User: The target is a helix-turn-helix transcriptional regulator from Anaerococcus: MKEGRFKGVVVIEKVNKRLGNKLRRLRENNGKTQKSLSELFGISVSAISMYETGYRVPSDDIKKKYAAYFNVPVGDIFFAD

The starting antibody Fv, numbered sequentially along each chain, is: VH: EVQLVESGGGLVQPGGSLRLSCAASGFTFSSHDMHWVRQAPGKGLEWVAVIINKEDTIAYADSVKGRFTISADTSKNTAYLQMNSLRAEDTAVYYCARDYSYDDPYIAYWGQGTLVTVSS VL: DIQMTQSPSSLSASVGDRVTITCRASQDIIDVLAWYQQKPGKAPKLLIYSADKLQSGVPSRFSGSGSGTDFTLTISSLQPEDFATYYCQQHYNYPWTFGQGTKVEIK

Predicted complex (target, then binder):
């Protein structure tokens, strides 16, 4: 019997590499290290690494920080194809 | 109070299967990452797998890929480890563990462990 | 995968001694390193996160330092309850990995 994610969620081993690469490029193109960004956002370097490798999507509060700091609408970063 | 209670360990033959459970309480289960970490008798810690409940993403150690499946049932506040094609080297105490927080995901809480013995 | 190598594998020390354990990552993990203490028959306990940050409730005689690839756990004055095995762990990239452990024994 396969066990897993029963409650209405089809859990696929997925990694959102497209968003992750977009966040990495946004940071790198603005000359920021993961450490400096972690300090600005008040989150761990581990969290930023997980965003940029696609294993984790930033919380709504952190999405707002990306948008404000990089001066790009939140929709263009997180909800655009 | 965060509590993690593993169960389902036991003796199994090589090639066999076993399912471990981790019953969780004292926190919002769907907002946290659940890990399995194992320790062979007399040996060090080995990270096995994670399920990131909020994102439905999963990662495995190379030693278990294709044989082990991590899953969760958020309605039961329970994480699972399905172990198939078991080998002698899978013999270990299996710990369930939880992240500190979504923004600081280091492992901060541990269960008591459950022993899995794979032996002829 | 990121390999974590601890040194030494074991050490003997007396109560009151200063103890230093090192951990080396096979690649740059910035500061994404935790230290755990484990006593026989017990689950590990978190001591240090983010290389140098002390977990709540952990005595101040424990400290961590380092960045990049080289990290150190220091116990400034060893107490009887500190005889245990210590593990470093990186959580920068999956798969997460632990060091092999350092057993601290009474002399």
């Amino acid at each position: 019997m396969k066990e897993g994610r029963f409650k209405g969620v089809v859990v696929i081993e997925k990694v959102n590499k497209r968003l992750g690469n977009k966040l990495r490029r946004l940071r790198e193109n603005n000359g920021k290290t993961q450490k400096s960004l972690s300090e600005l956002f008040g989150i761990s370097v581990s969290a930023i690494s997980m965003y940029e490798t696609g294993y984790r999507v930033p919380s709504d509060d952190i999405k707002k920080k990306y948008a404000a700091y990089f001066n790009v609408p939140v929709g263009d970063i997180f909800f655009a194809d | 109070e965060v509590q993690l209670v593993e169960s389902g360990g036991g003796l199994v033959q090589p090639g066999g299967s076993l399912r471990l459970s981790c019953a969780a309480s004292g926190f919002t289960f769907s907002s946290h990452d659940m890990h399995w970490v194992r320790q062979a008798p007399g040996k060090g810690l080995e990270w096995v797998a994670v399920i990131i409940n909020k994102e439905d993403t999963i990662a495995y150690a190379d030693s278990v890929k294709g044989r082990f499946t991590i899953s969760a049932d958020t309605s039961k506040n329970t994480a699972y480890l399905q172990m198939n094609s078991l080998r002698a080297e899978d013999t270990a105490v299996y710990y369930c563990a939880r992240d500190y927080s979504y923004d600081d995901p280091y492992i901060a809480y541990w269960g008591q462990g459950t022993l899995v013995t794979v032996s002829s | 995968d990121i390999q974590m190598t601890q040194s030494p594998s074991s050490l003997s020390a007396s109560v009151g001694d200063r103890v230093t354990i090192t951990c080396r990552a096979s690649q740059d993990i910035i500061d994404v390193l935790a230290w755990y203490q484990q006593k026989p028959g017990k689950a590990p306990k978190l001591l240090i996160y983010s290389a140098d940050k002390l977990q709540s409730g952990v005595p101040s005689r424990f400290s961590g330092s380092g960045s990049g690839t080289d990290f150190t756990l220091t116990i400034s004055s060893l107490q009887p309850e500190d005889f245990a095995t210590y593990y470093c762990q990186q959580h920068y990239n999956y798969p997460w990995t632990f060091g092999q452990g350092t057993k601290v024994e009474i002399k």

Advisor: All structures and binding outcomes here are computed predictions, with no experimental backing.

User: Taking the start as the running best, suppose someone swaps in heavy Ala59→Leu + heavy Asp103→Phe. Is that an upgrade?

Advisor: No, a large predicted downgrade. In CDR-H2, Ala59 only grazes target Tyr55, while Asp103 in CDR-H3 rests against target Ile43 and hydrogen-bonds to Ser44 through its backbone. The mutant has no reliable pose. The added bulk may not fit, though either replacement could be responsible.

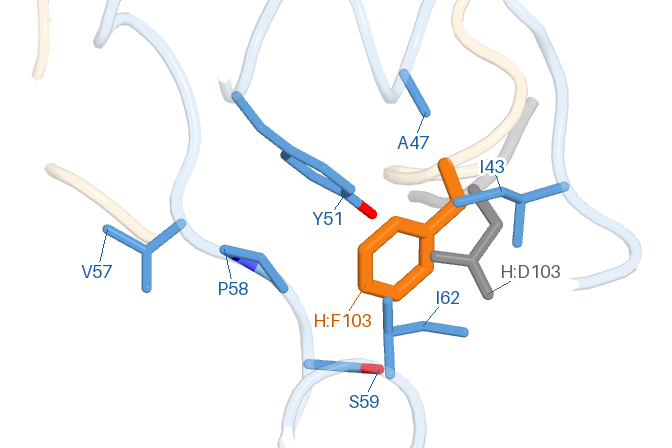
Heavy Asp103→Phe overlaid on the earlier pose near target Ile43, Ala47 and Tyr51, with the old side chain gray, the new one orange and target residues blue. Each close-up shows one of several predicted models, with close polar atoms joined by dashes; the text follows the consensus of the predictions, so the two can differ.

User: Does heavy Ile51→Val + light Asp31→Ser strengthen the hold?

Advisor: No, predicted binding gets much weaker, and the placement becomes uncertain. Heavy Ile51 has no consistent contact, but light Asp31 in CDR-L1 forms a salt bridge with target Lys35. Serine lacks the charge for that, making it the likelier culprit.

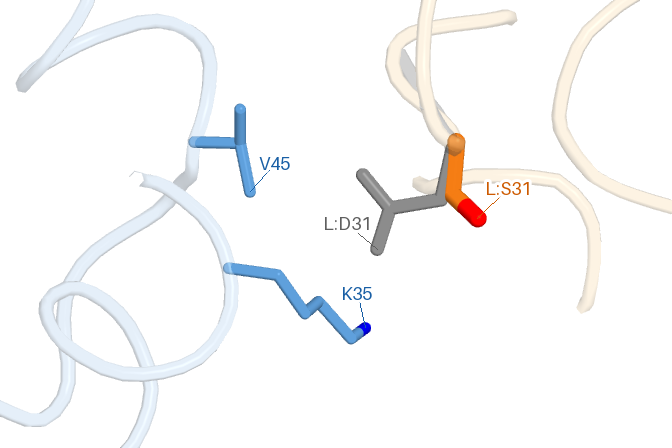
Light Asp31→Ser overlaid on the earlier pose, with target Lys35 and Val45.

User: Would I regret ordering heavy Asp33→Ser + light Tyr92→Ile?

Advisor: Probably; modelled binding is far worse, with no dependable pose. Asp33 in CDR-H1 pairs with positively charged target Arg56. Tyr92 in CDR-L3 lies against target Gln34, Val45 and Ser49 and hydrogen-bonds to Gln34. Losing either the charge or the hydroxyl-bearing ring could be costly.

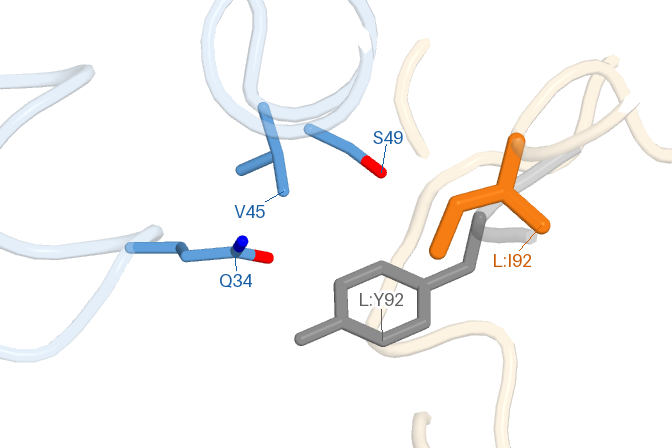
Light Tyr92→Ile beside target Gln34, Val45 and Ser49.

User: Would heavy Ile58→Val + heavy Pro105→Ile be an upgrade?

Advisor: No, the prediction is more of a wash. Position 58 stays peripheral. In CDR-H3, Ile105 keeps proline's contacts with target Ser46 and Met50, reaches Ala47 and Arg56, and adds a backbone hydrogen bond to Ser46. Heavy Thr57 loses its bond to target Tyr55's backbone, perhaps offsetting those gains.

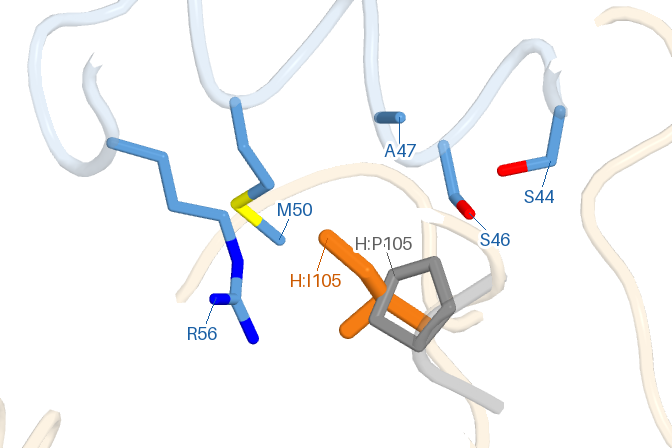
Heavy Pro105→Ile among target Ser46, Ala47, Met50 and Arg56.

User: Does heavy Tyr102→Glu + heavy Asp104→Gly tighten binding?

Advisor: No, it is predicted to weaken sharply, leaving no trustworthy pose. Tyr102 leans on target Arg56 and hydrogen-bonds to Val57's backbone, while Asp104 bonds to target Ser44's backbone. Glutamate cannot reproduce the ring's broad surface, and glycine may loosen CDR-H3.

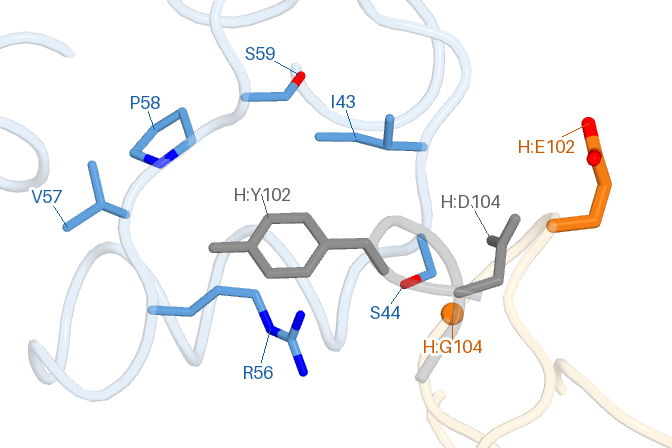
Heavy Tyr102→Glu + heavy Asp104→Gly overlaid on the earlier pose, near target Ser44, Arg56 and Val57.

User: Is heavy Thr57→Ile an order I'd regret?

Advisor: Probably; predicted binding gets worse. This CDR-H2 threonine touches target Lys14 and Tyr55 and hydrogen-bonds to Tyr55's backbone. Isoleucine has no hydroxyl and keeps only the nonpolar contact with Tyr55, so in this setting it seems to give up the bond for little return.

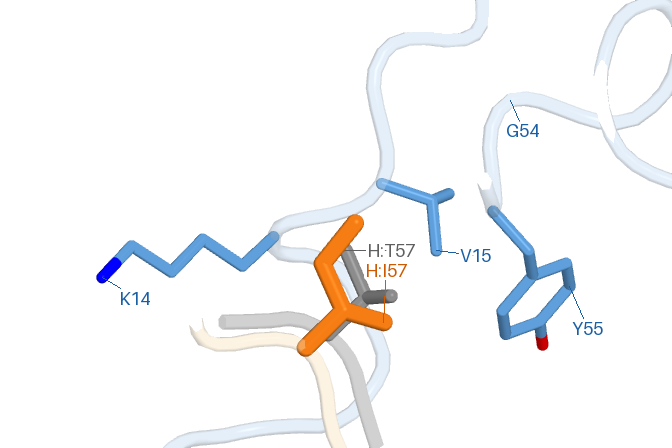
Heavy Thr57→Ile near target Lys14, Val15 and Tyr55.

User: Suppose someone tries heavy Ile51→Leu. An upgrade?

Advisor: No, about even in the prediction. Leucine reaches target Lys7, where isoleucine has no lasting contact, but touching this loop apparently adds little.

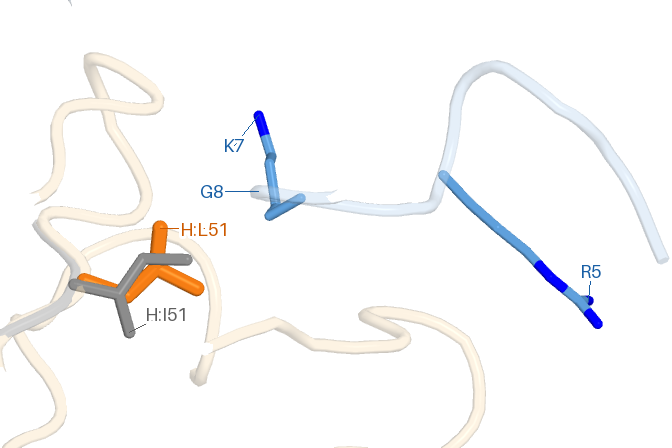
Heavy Ile51→Leu near target Arg5, Lys7 and Gly8.

User: Does heavy Ile51→Leu + heavy Ile58→Leu strengthen binding?

Advisor: No, modelled binding stays roughly where it is. Leu51 again meets target Lys7, Leu58 goes from a glancing contact to resting on target Gly8, and heavy framework Thr74 reaches target Arg5. These extra contacts bring no evident benefit, so the start remains the running best.

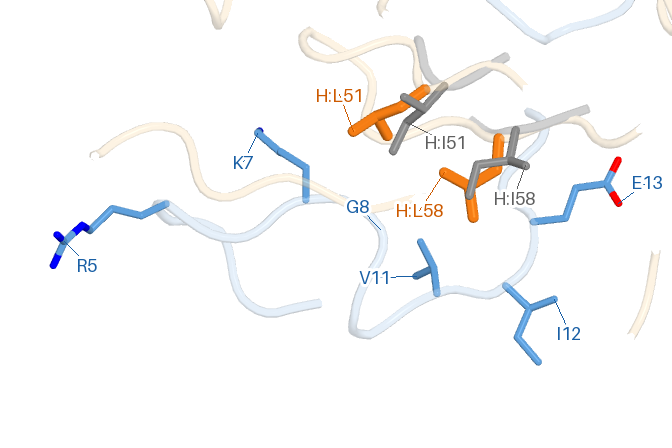
Heavy Ile51→Leu + heavy Ile58→Leu beside target Arg5, Lys7 and Gly8.

User: Would I regret light His91→Tyr + light Asn93→Leu?

Advisor: No, predicted binding improves, and this becomes the running best. In CDR-L3, Tyr91 keeps the backbone hydrogen bond to target Ser46 and also settles against that residue. Leu93 gives up asparagine's bond to target Ser49, merely brushing Ser49 and Thr53. Elsewhere, heavy Asp99 gains a salt bridge with target Arg56, and light Trp96 meets target Met50. A snugger fit along the target helix may explain the gain, though neither replacement is tested alone.

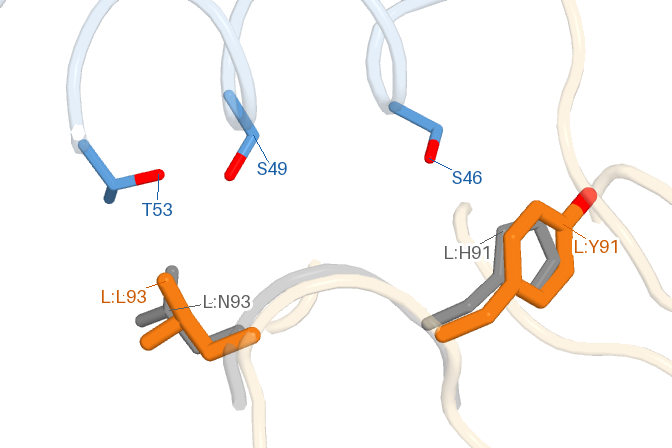
Light His91→Tyr + light Asn93→Leu beside target Ser46, Ser49 and Thr53.

User: From there, is light Val32→Leu + light Tyr91→Asn an upgrade?

Advisor: No, a steep predicted downgrade, without a credible pose. Val32 in CDR-L1 sits against target Val45 and Ser46, and Tyr91 also covers Ser46. Leucine may crowd that spot, while asparagine removes the ring's coverage.

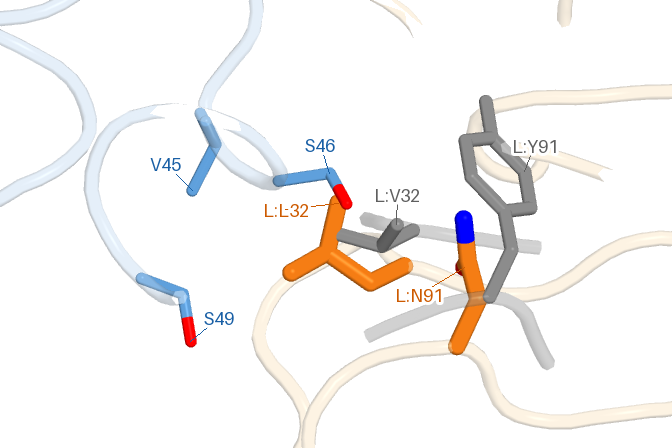
Light Val32→Leu + light Tyr91→Asn near target Val45, Ser46 and Ser49.

User: Does heavy Asp104→Ser + heavy Pro105→Arg firm up the hold?

Advisor: No, computed binding is much weaker. Ser104 loses aspartate's contact with target Ser44. Arg105 reaches target Met50 but leaves Ser46 and puts a positive charge beside target Arg56. That arginine trades its salt bridge with heavy Asp99 for one with heavy Glu55, and heavy Tyr102 loses its bond to target Val57. Charge repulsion plausibly contributes.

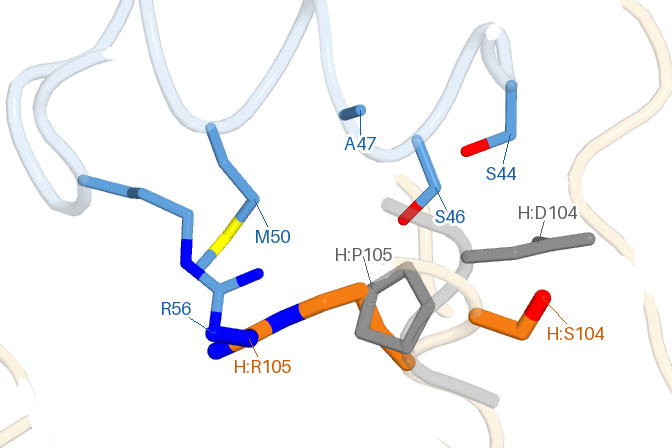
Heavy Asp104→Ser + heavy Pro105→Arg near target Ser44, Met50 and Arg56.

User: Is heavy Thr57→Ile + heavy Ile58→Thr something I'd regret?

Advisor: No, it improves predicted binding and becomes the running best. Ile57 again forfeits the bond to target Tyr55's backbone, but now nestles against Lys14 and Val15 as well as Tyr55. Thr58 lets go of target Ile12, and heavy Asp56 gains a salt bridge with target Lys14. CDR-H2 may be seating differently, letting isoleucine reach more nonpolar surface. Since Thr57→Ile alone fares worse on the starting design, its value seems to depend on Thr58, the light-chain replacements, or both.

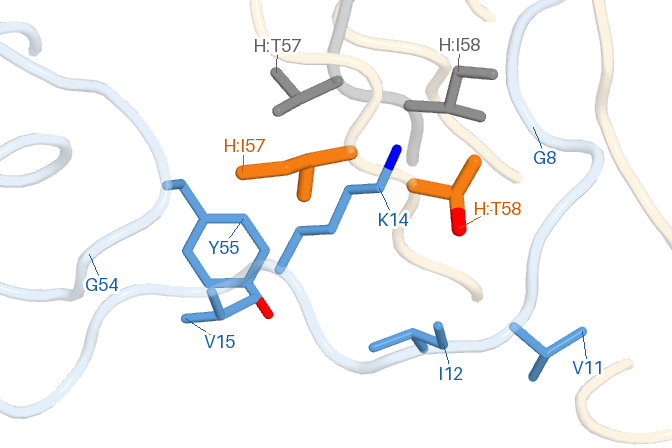
Heavy Thr57→Ile + heavy Ile58→Thr near target Ile12, Lys14, Val15 and Tyr55.

User: Suppose heavy Asp33→Leu + light Asp31→Asn go in next. An upgrade?

Advisor: No, a major predicted downgrade, with no convincing placement. The replacements remove the charges that pair heavy Asp33 with target Arg56 and light Asp31 with target Lys35. Those salt bridges look important, though their shares cannot be separated.

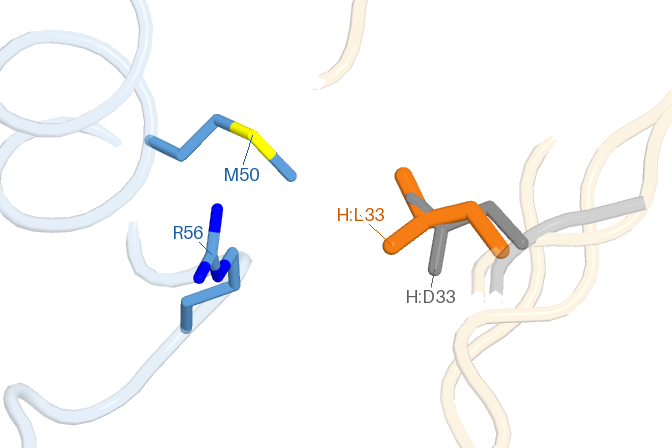
Heavy Asp33→Leu near target Met50 and Arg56.

User: Does heavy Lys54→His strengthen binding?

Advisor: No, predicted binding is about unchanged. Neither side chain at this CDR-H2 position keeps in touch with the target, which fits the result despite small contact shifts elsewhere.

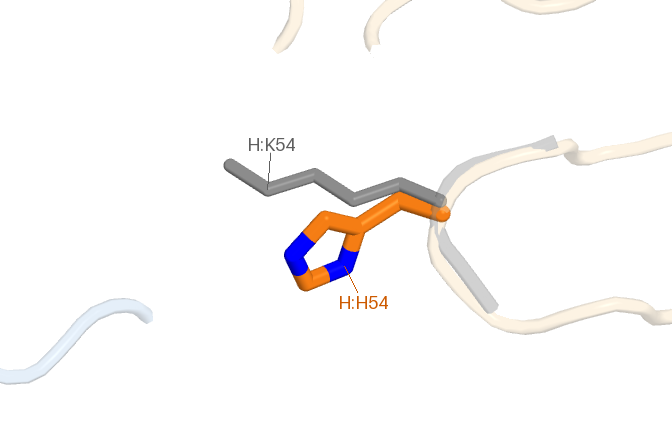
Heavy Lys54→His, with no target residue close enough to be drawn.

User: Would I regret light Val32→Ser?

Advisor: No, modelled binding improves, making this the running best. Serine trades valine's nonpolar contacts with target Val45 and Ser46 for a hydrogen bond to Ser46's backbone. Light Asp31 now touches target Val45, and heavy Asp103 regains its contact with target Ile43 and backbone pairing with Ser44. A small polar side chain seems to suit the start of this helix, where backbone groups are typically exposed.

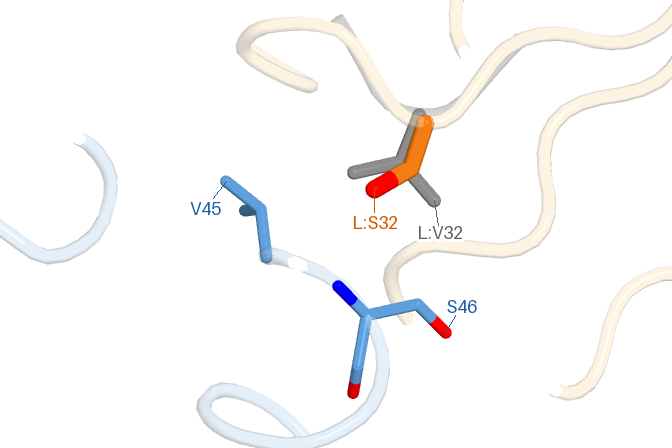
Light Val32→Ser beside target Val45 and Ser46.

User: Would heavy Asp56→His + light Ser32→Gln be an upgrade on that?

Advisor: No, a large predicted downgrade, and the pose shifts. Asp56 has a salt bridge with target Lys14 and a hydrogen bond to Gly8's backbone; histidine loses these and engages target Val10, Val11 and Glu13 instead. Gln32 keeps the bond to target Ser46 and also touches Val45. The lost charge pairing is the likelier cause, although glutamine's length could contribute.

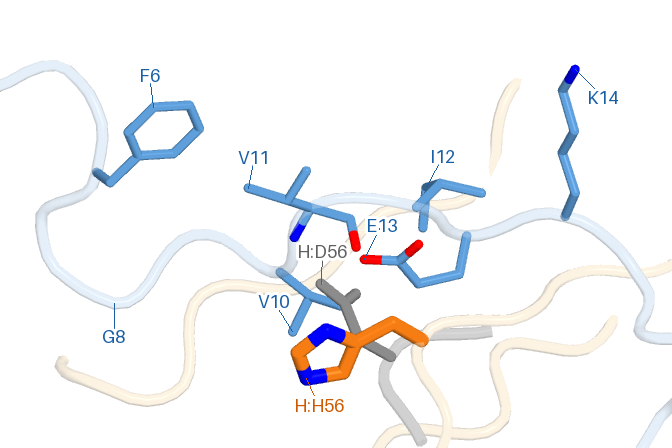
Heavy Asp56→His near target Gly8, Val10, Val11, Glu13 and Lys14.

User: Does heavy Asp99→Tyr + light Ile30→Asn strengthen the hold?

Advisor: No, predicted binding gets weaker. In the running best, heavy position 99 only skims target Arg56, and tyrosine does no more. Ile30 in CDR-L1 spans target Gln34, Lys35 and Val45, whereas asparagine keeps just Val45. That lost nonpolar coverage is the more visible explanation.

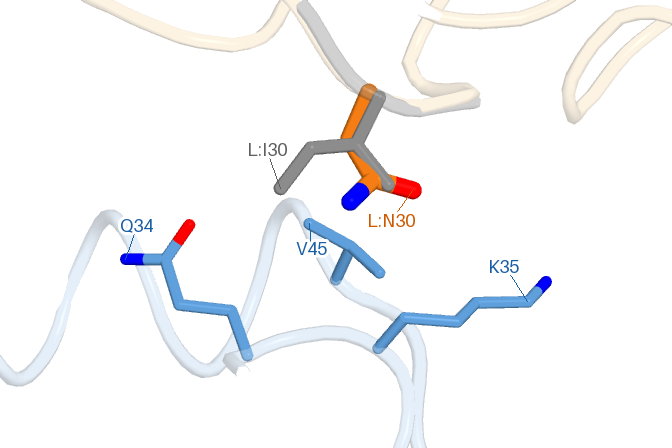
Light Ile30→Asn near target Gln34, Lys35 and Val45.

User: Which design comes out best overall?

Advisor: The one carrying heavy Thr57→Ile + heavy Ile58→Thr + light Val32→Ser + light His91→Tyr + light Asn93→Leu. It is predicted to bind far better than the start, with a confidently modelled interface.

Its sequence is: VH: EVQLVESGGGLVQPGGSLRLSCAASGFTFSSHDMHWVRQAPGKGLEWVAVIINKEDITAYADSVKGRFTISADTSKNTAYLQMNSLRAEDTAVYYCARDYSYDDPYIAYWGQGTLVTVSS VL: DIQMTQSPSSLSASVGDRVTITCRASQDIIDSLAWYQQKPGKAPKLLIYSADKLQSGVPSRFSGSGSGTDFTLTISSLQPEDFATYYCQQYYLYPWTFGQGTKVEIK

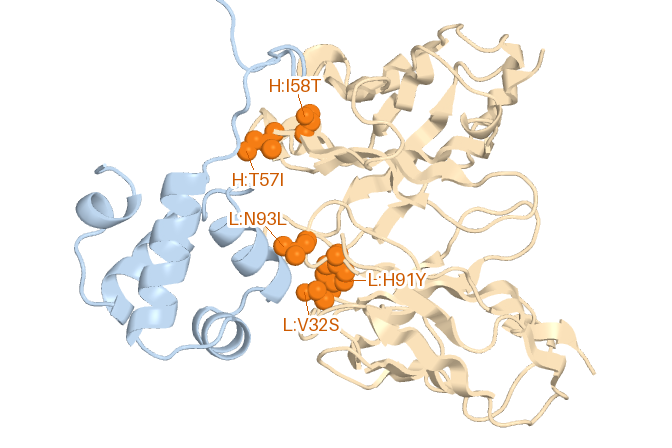
The whole final complex, with the target pale blue, the binder pale orange and side chains that differ from the start as orange spheres.

User: So what does this target want from a binder?

Advisor: The predictions favor acidic side chains facing its positive charges: heavy Asp33 at target Arg56, light Asp31 at target Lys35, and heavy Asp56 at target Lys14. Every mutant removing one fares far worse, though always alongside another replacement.

Around the target helix bearing Val45, Ser46 and Met50, they favor small, polar light Ser32, aromatic light Tyr91 and Tyr92, and nonpolar light Ile30. Heavy Pro105 fits here too, with isoleucine apparently tolerated. Heavy Tyr102, Asp103 and Asp104 look worth keeping against target Arg56, Val57 and Ser44. Nonpolar heavy Ile57 suits target Lys14, Val15 and Tyr55, but is favored only in the company of heavy Thr58 and light Tyr91 and Leu93.

The predictions argue against a positive charge beside target Arg56 and against stripping the tyrosine rings, and they give no support to bulkier residues at light 32. Extra contacts with target Lys7 and Gly8 from heavy 51 and 58 appear to offer little on their own.